Target, a bacterial YCII-related domain-containing protein: MQYMLLVYWNEGEHKSATKEQKAETFAAYAAYTEALKKAGAFVAGSGLQDSSLATVVRASDDKPTVLNGPYIESKEQLGGYYIIETADLDSAIAWAARCPGAQRDTVEVRPLMVY

Starting antibody Fv: VH: QVQLQESGPGLVKPSETLSLTCTVSGGSVSNAYVPWGWIRQPPGKGLEWIGSILVSVGISYNPSLKSRVTISVDTSKNQFSLKMNSMTAADTAVYYCARTGEYTNENGRVVMLFALAYWGQGTLVTVSS VL: QSALTQPPSVSGAPGQRVAISCTGSSADINPDTFVHWYQQLPRTAPKLLIYGDDKRASGVPDRFSGSQSGTSASLVITGLQPEDEADYFCQSADFERLLSVFGTGTKVTVL

The site was a largely helical stretch of the target, from Ala17 to Lys37. The heavy chain covered its nonpolar middle (Ala23, Phe26, Ala27, Ala30, Ala31) and reached Glu24 and Glu34, while the light chain met Lys19, Glu20 and Lys22 and shared Ala23 and Phe26. Numbering runs sequentially along each chain, with no antibody scheme, and "the reference" means the best design so far. Every structure and outcome here is a computed prediction, not a measurement.

Light Pro31→Asp, in CDR-L1, had a null predicted effect on binding. Proline only grazed target Lys19, and aspartate did the same, forming no salt bridge despite its complementary charge. The starting design remained the reference.

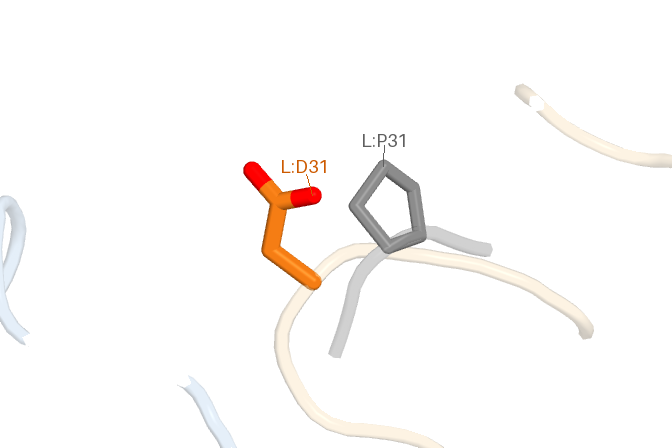
Light Pro31→Asp, with the old side chain gray and the new one orange; target residues, blue in these close-ups, are too distant to appear here. Throughout, dashed lines are the polar contacts of just the one model drawn; the description keeps to bonds found in a majority of the models.

Carrying light Phe34→Gln, also in CDR-L1, the binder was severely impaired in predicted binding. The ring had rested against target Lys19 and Glu20, whose aliphatic stems offer a nonpolar surface that glutamine would probably cover poorly. The mutant could not be placed reliably on the target, so its contacts were unknown. Phenylalanine stayed.

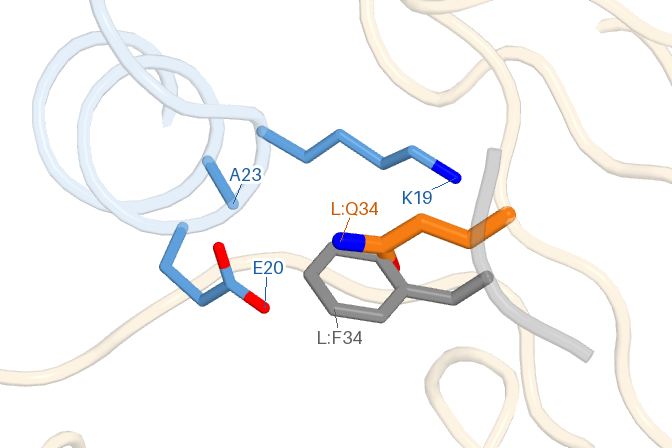
Light Phe34→Gln beside target Lys19, Glu20 and Ala23.

With heavy Ser30→Asn, in CDR-H1, the binder was expected to bind just as before. Serine brushed target Glu34 and asparagine made no lasting contact, suggesting that the original touch mattered little. The mutation was not kept.

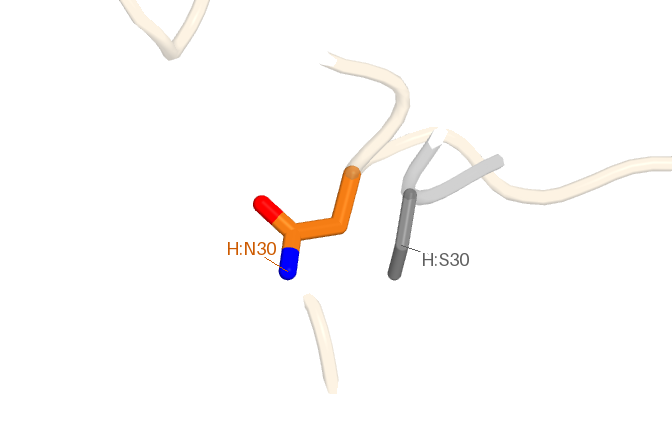
Heavy Ser30→Asn, with no target residue near enough to draw.

As for heavy Ser56→Lys, in CDR-H2, the binder ended up binding far worse in the model. Serine had sat snugly against target Ala30, whereas lysine only skimmed Thr33 and Glu34, and heavy Tyr33 lost its contact with target Ala27. A long, charged side chain probably did not fit where the loop approached the helix so closely. Serine was retained.

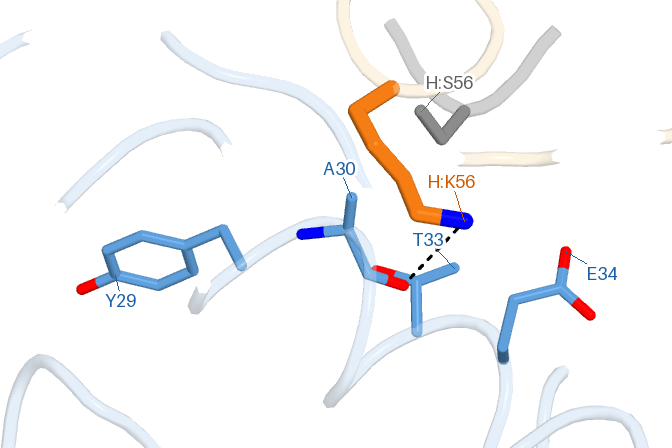
Heavy Ser56→Lys near target Tyr29, Ala30, Thr33 and Glu34, with the old binder laid onto the new pose.

In silico, the affinity of the light Thr33→Glu mutant was on par with the reference. This CDR-L1 position hydrogen-bonded to target Lys19 through its backbone, which glutamate could do equally well. Heavy Tyr33 let go of target Ala27 and heavy Asn105 lost its hydrogen bond to target Glu24, at no evident net cost. The reference stood.

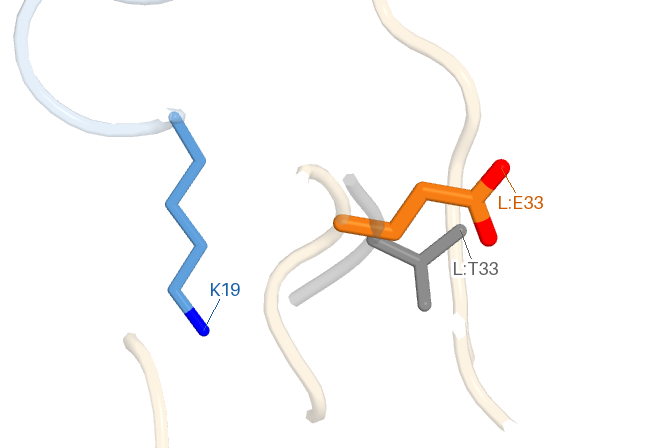
Light Thr33→Glu beside target Lys19.

Heavy Ser30→Lys was a probable wash for binding. Lysine might have paired with target Glu34, but it stayed as marginal as serine had been, and was not kept.

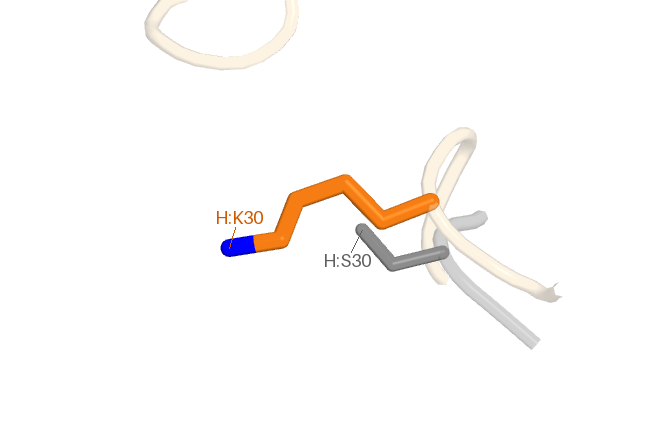
Heavy Ser30→Lys, with no target residue within drawing range.

The computed effect of light Thr33→Ile on binding was negligible. The backbone hydrogen bond to target Lys19 survived again, and light Pro31 added one of its own to that lysine. Polar, acidic and nonpolar side chains had all served at light position 33, consistent with a main-chain role. Threonine stayed.

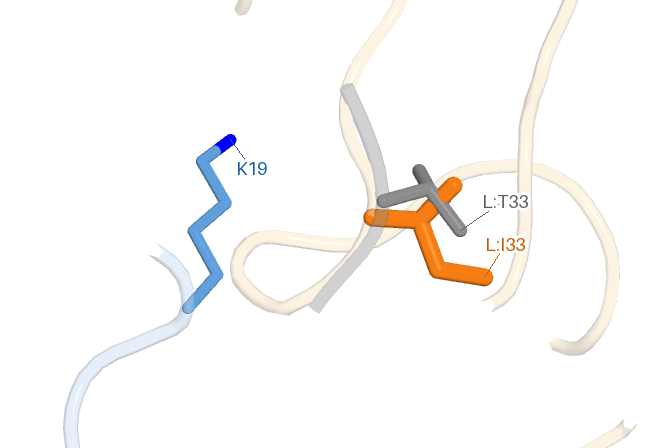
Light Thr33→Ile beside target Lys19.

Carrying heavy Met112→Ile, in CDR-H3, the binder was improved in predicted binding. Both side chains lay against target Phe26 and Ala27, though the main-chain hydrogen bond to target Ala23 dropped out. Light Glu96 replaced light Leu98 against Phe26, and heavy Val110 eased away from Ala27. These exchanges did not explain the gain, but the stiffer, β-branched isoleucine may have fitted the nonpolar patch better than flexible methionine. This mutant became the reference.

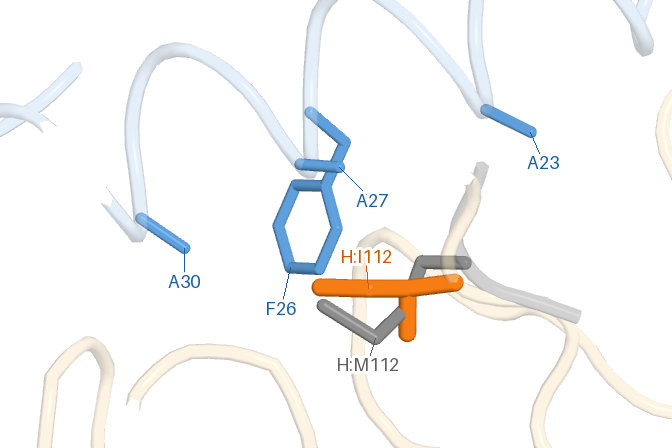
Heavy Met112→Ile among target Ala23, Phe26, Ala27 and Ala30.

With heavy Asn107→Arg, in CDR-H3, the binder was predicted to bind about as avidly as the reference. Asparagine had no persistent contact, while arginine formed a salt bridge with target Glu24. Heavy Arg109 had paired with that glutamate from the start, so another partner may have added little. The mutation was set aside.

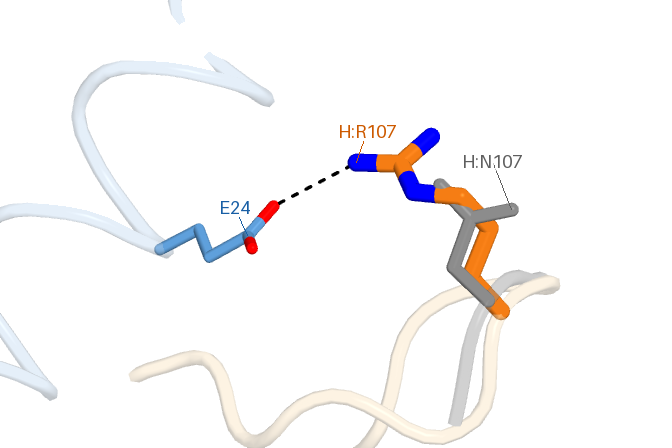
Heavy Asn107→Arg beside target Glu24.

As for heavy Ile112→Leu, modelled binding ended up worse. Leucine still met target Phe26 and Ala27, and heavy Val110 and light Leu98 regained their earlier contacts. However, heavy Leu54 left Phe26, and hydrogen bonds were lost from the heavy Val55 backbone to target Lys37 and from light Gln68 to target Lys19. With the two isomers equally large and both nonpolar, the position of the branch seemed to matter, perhaps by setting how the surrounding loops seated. Isoleucine stayed.

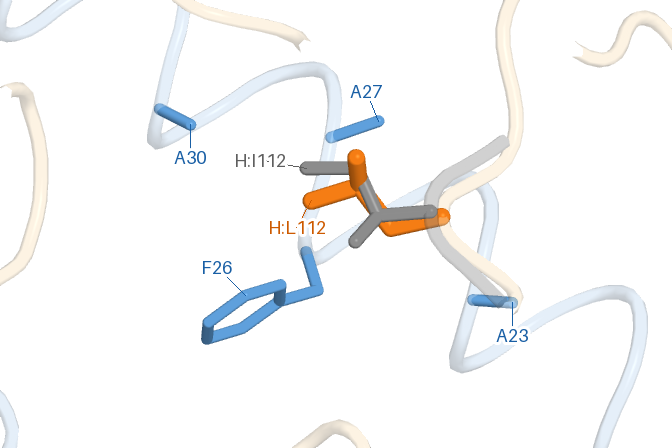
Heavy Ile112→Leu among target Ala23, Phe26, Ala27 and Ala30.

The heavy Asn31→Asp mutant matched the reference in computed affinity. Neither residue held a contact with the target from this CDR-H1 position, so the new charge apparently had nothing to act on. It was not kept.

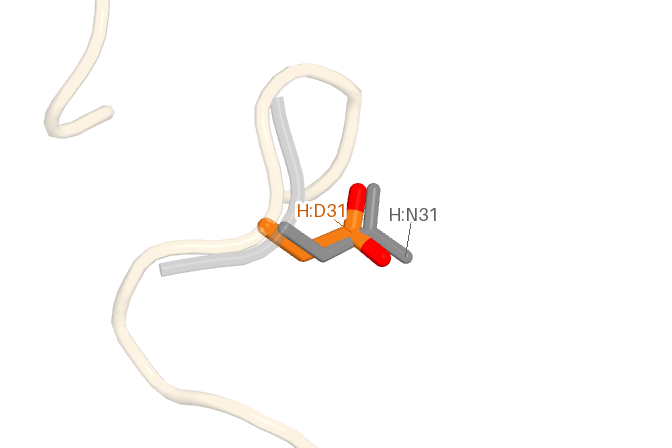
Heavy Asn31→Asp, with no target residue close enough to show.

Heavy Ser60→Gly, in CDR-H2, probably made no difference to predicted binding. Neither serine nor glycine engaged the target. Heavy Val57 picked up target Ala30 while light Glu96 left target Phe26, and the reference was unchanged.

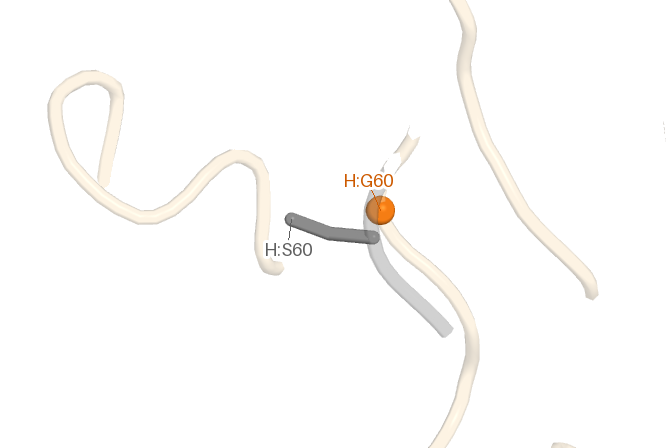
Heavy Ser60→Gly, with no target residue near enough to appear.

The predicted effect of light Phe34→Asp on binding was unfavorable. Aspartate stayed against target Lys19 and formed a salt bridge with it, but the contact with target Glu20 disappeared, as did the hydrogen bond from light Gln68 to Lys19. Taken with the glutamine mutant, this suggested that a broad nonpolar face was worth more here than a polar group, even one of complementary charge. Phenylalanine was retained.

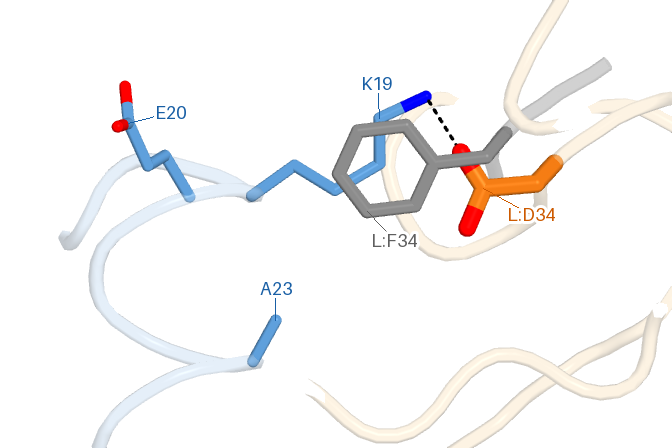
Light Phe34→Asp beside target Lys19, Glu20 and Ala23.

Carrying heavy Leu113→Trp, in CDR-H3, the binder was impaired in computed binding. Leucine had lightly touched target Ala23, while tryptophan leaned on Glu20. Heavy Val110 gained target Ala27, light Phe34 gained Ala23, and light Lys55 formed a salt bridge with Glu20. The added contacts did not account for the decline, though the bulky indole may have strained the loop. Leucine stayed.

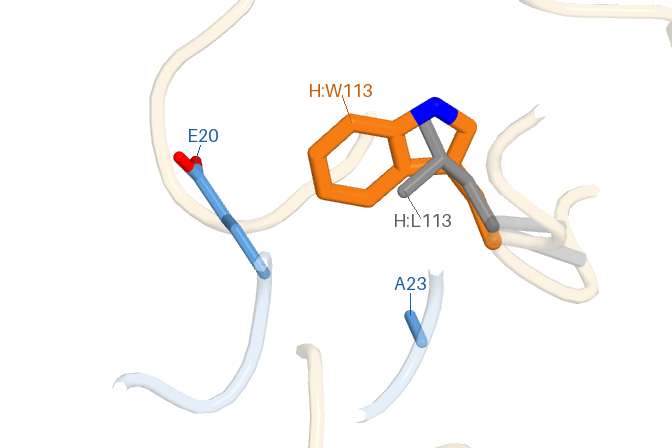
Heavy Leu113→Trp beside target Glu20 and Ala23.

With light Phe95→Leu, in CDR-L3, the binder was expected to bind much as before. In the reference the ring spanned target Lys19, Lys22, Ala23 and Phe26, but leucine reached only Ala23. Neighbors may have compensated: heavy Phe114 met Phe26, light Phe34 met Ala23, and light Glu96 traded Phe26 for a salt bridge with Lys22. The mutation was not carried forward.

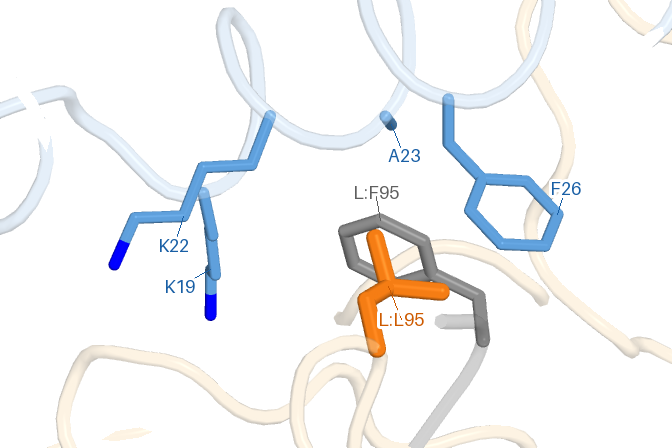
Light Phe95→Leu among target Lys19, Lys22, Ala23 and Phe26.

As for heavy Val110→His, in CDR-H3, the binder ended up binding better in the model. Like valine, histidine only skirted target Ala23, Glu24 and Ala27, and the contact changes lay elsewhere. Heavy Ile112 regained the main-chain hydrogen bond to Ala23. Heavy Ser56 exchanged its packing against target Ala30 for a hydrogen bond to that residue's backbone, and its own backbone bonded to target Lys37. The benefit was therefore probably indirect, through the seating of the loops. This mutant became the reference.

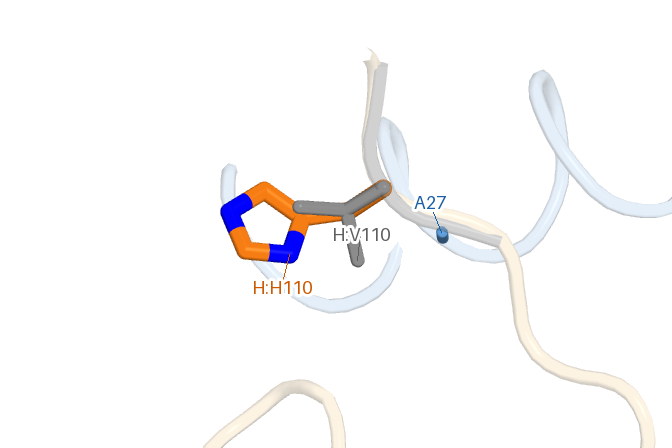
Heavy Val110→His beside target Ala27.

The best design overall combined heavy Met112→Ile and heavy Val110→His. Its predicted binding was far better than that of the start, although confidence in the modelled interface was only moderate.

Final antibody Fv: VH: QVQLQESGPGLVKPSETLSLTCTVSGGSVSNAYVPWGWIRQPPGKGLEWIGSILVSVGISYNPSLKSRVTISVDTSKNQFSLKMNSMTAADTAVYYCARTGEYTNENGRHVILFALAYWGQGTLVTVSS VL: QSALTQPPSVSGAPGQRVAISCTGSSADINPDTFVHWYQQLPRTAPKLLIYGDDKRASGVPDRFSGSQSGTSASLVITGLQPEDEADYFCQSADFERLLSVFGTGTKVTVL

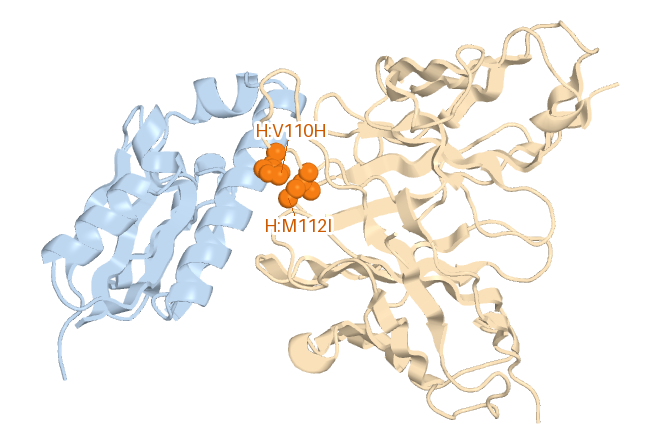
The final complex, with the target pale blue, the binder pale orange and the side chains that differ from the start as orange spheres.

For this target, the predictions favored nonpolar cover over the helix face at Ala23, Phe26 and Ala27. Isoleucine suited heavy position 112 better than methionine or leucine, and histidine suited heavy 110 better than valine. Heavy Tyr33, Leu54, Val57 and Val111 and light Leu98 completed that cover but were never varied, while light Phe95 tolerated leucine. The models also preferred an aromatic ring at light 34, across target Lys19 and Glu20, and a small serine at heavy 56, beside target Ala30. Salt bridges flanked this core, from light Asp32 to target Lys22, light Asp53 to target Lys19 and heavy Arg109 to target Glu24, though their importance went untested.

The predictions argued against glutamine or aspartate at light 34, lysine at heavy 56 and tryptophan at heavy 113. Charges added at the rim, at light 31 and 33 or heavy 30, 31 and 107, brought no predicted gain, even when a salt bridge formed. The modelled improvements came instead from side-chain changes in CDR-H3, over the nonpolar center of the site.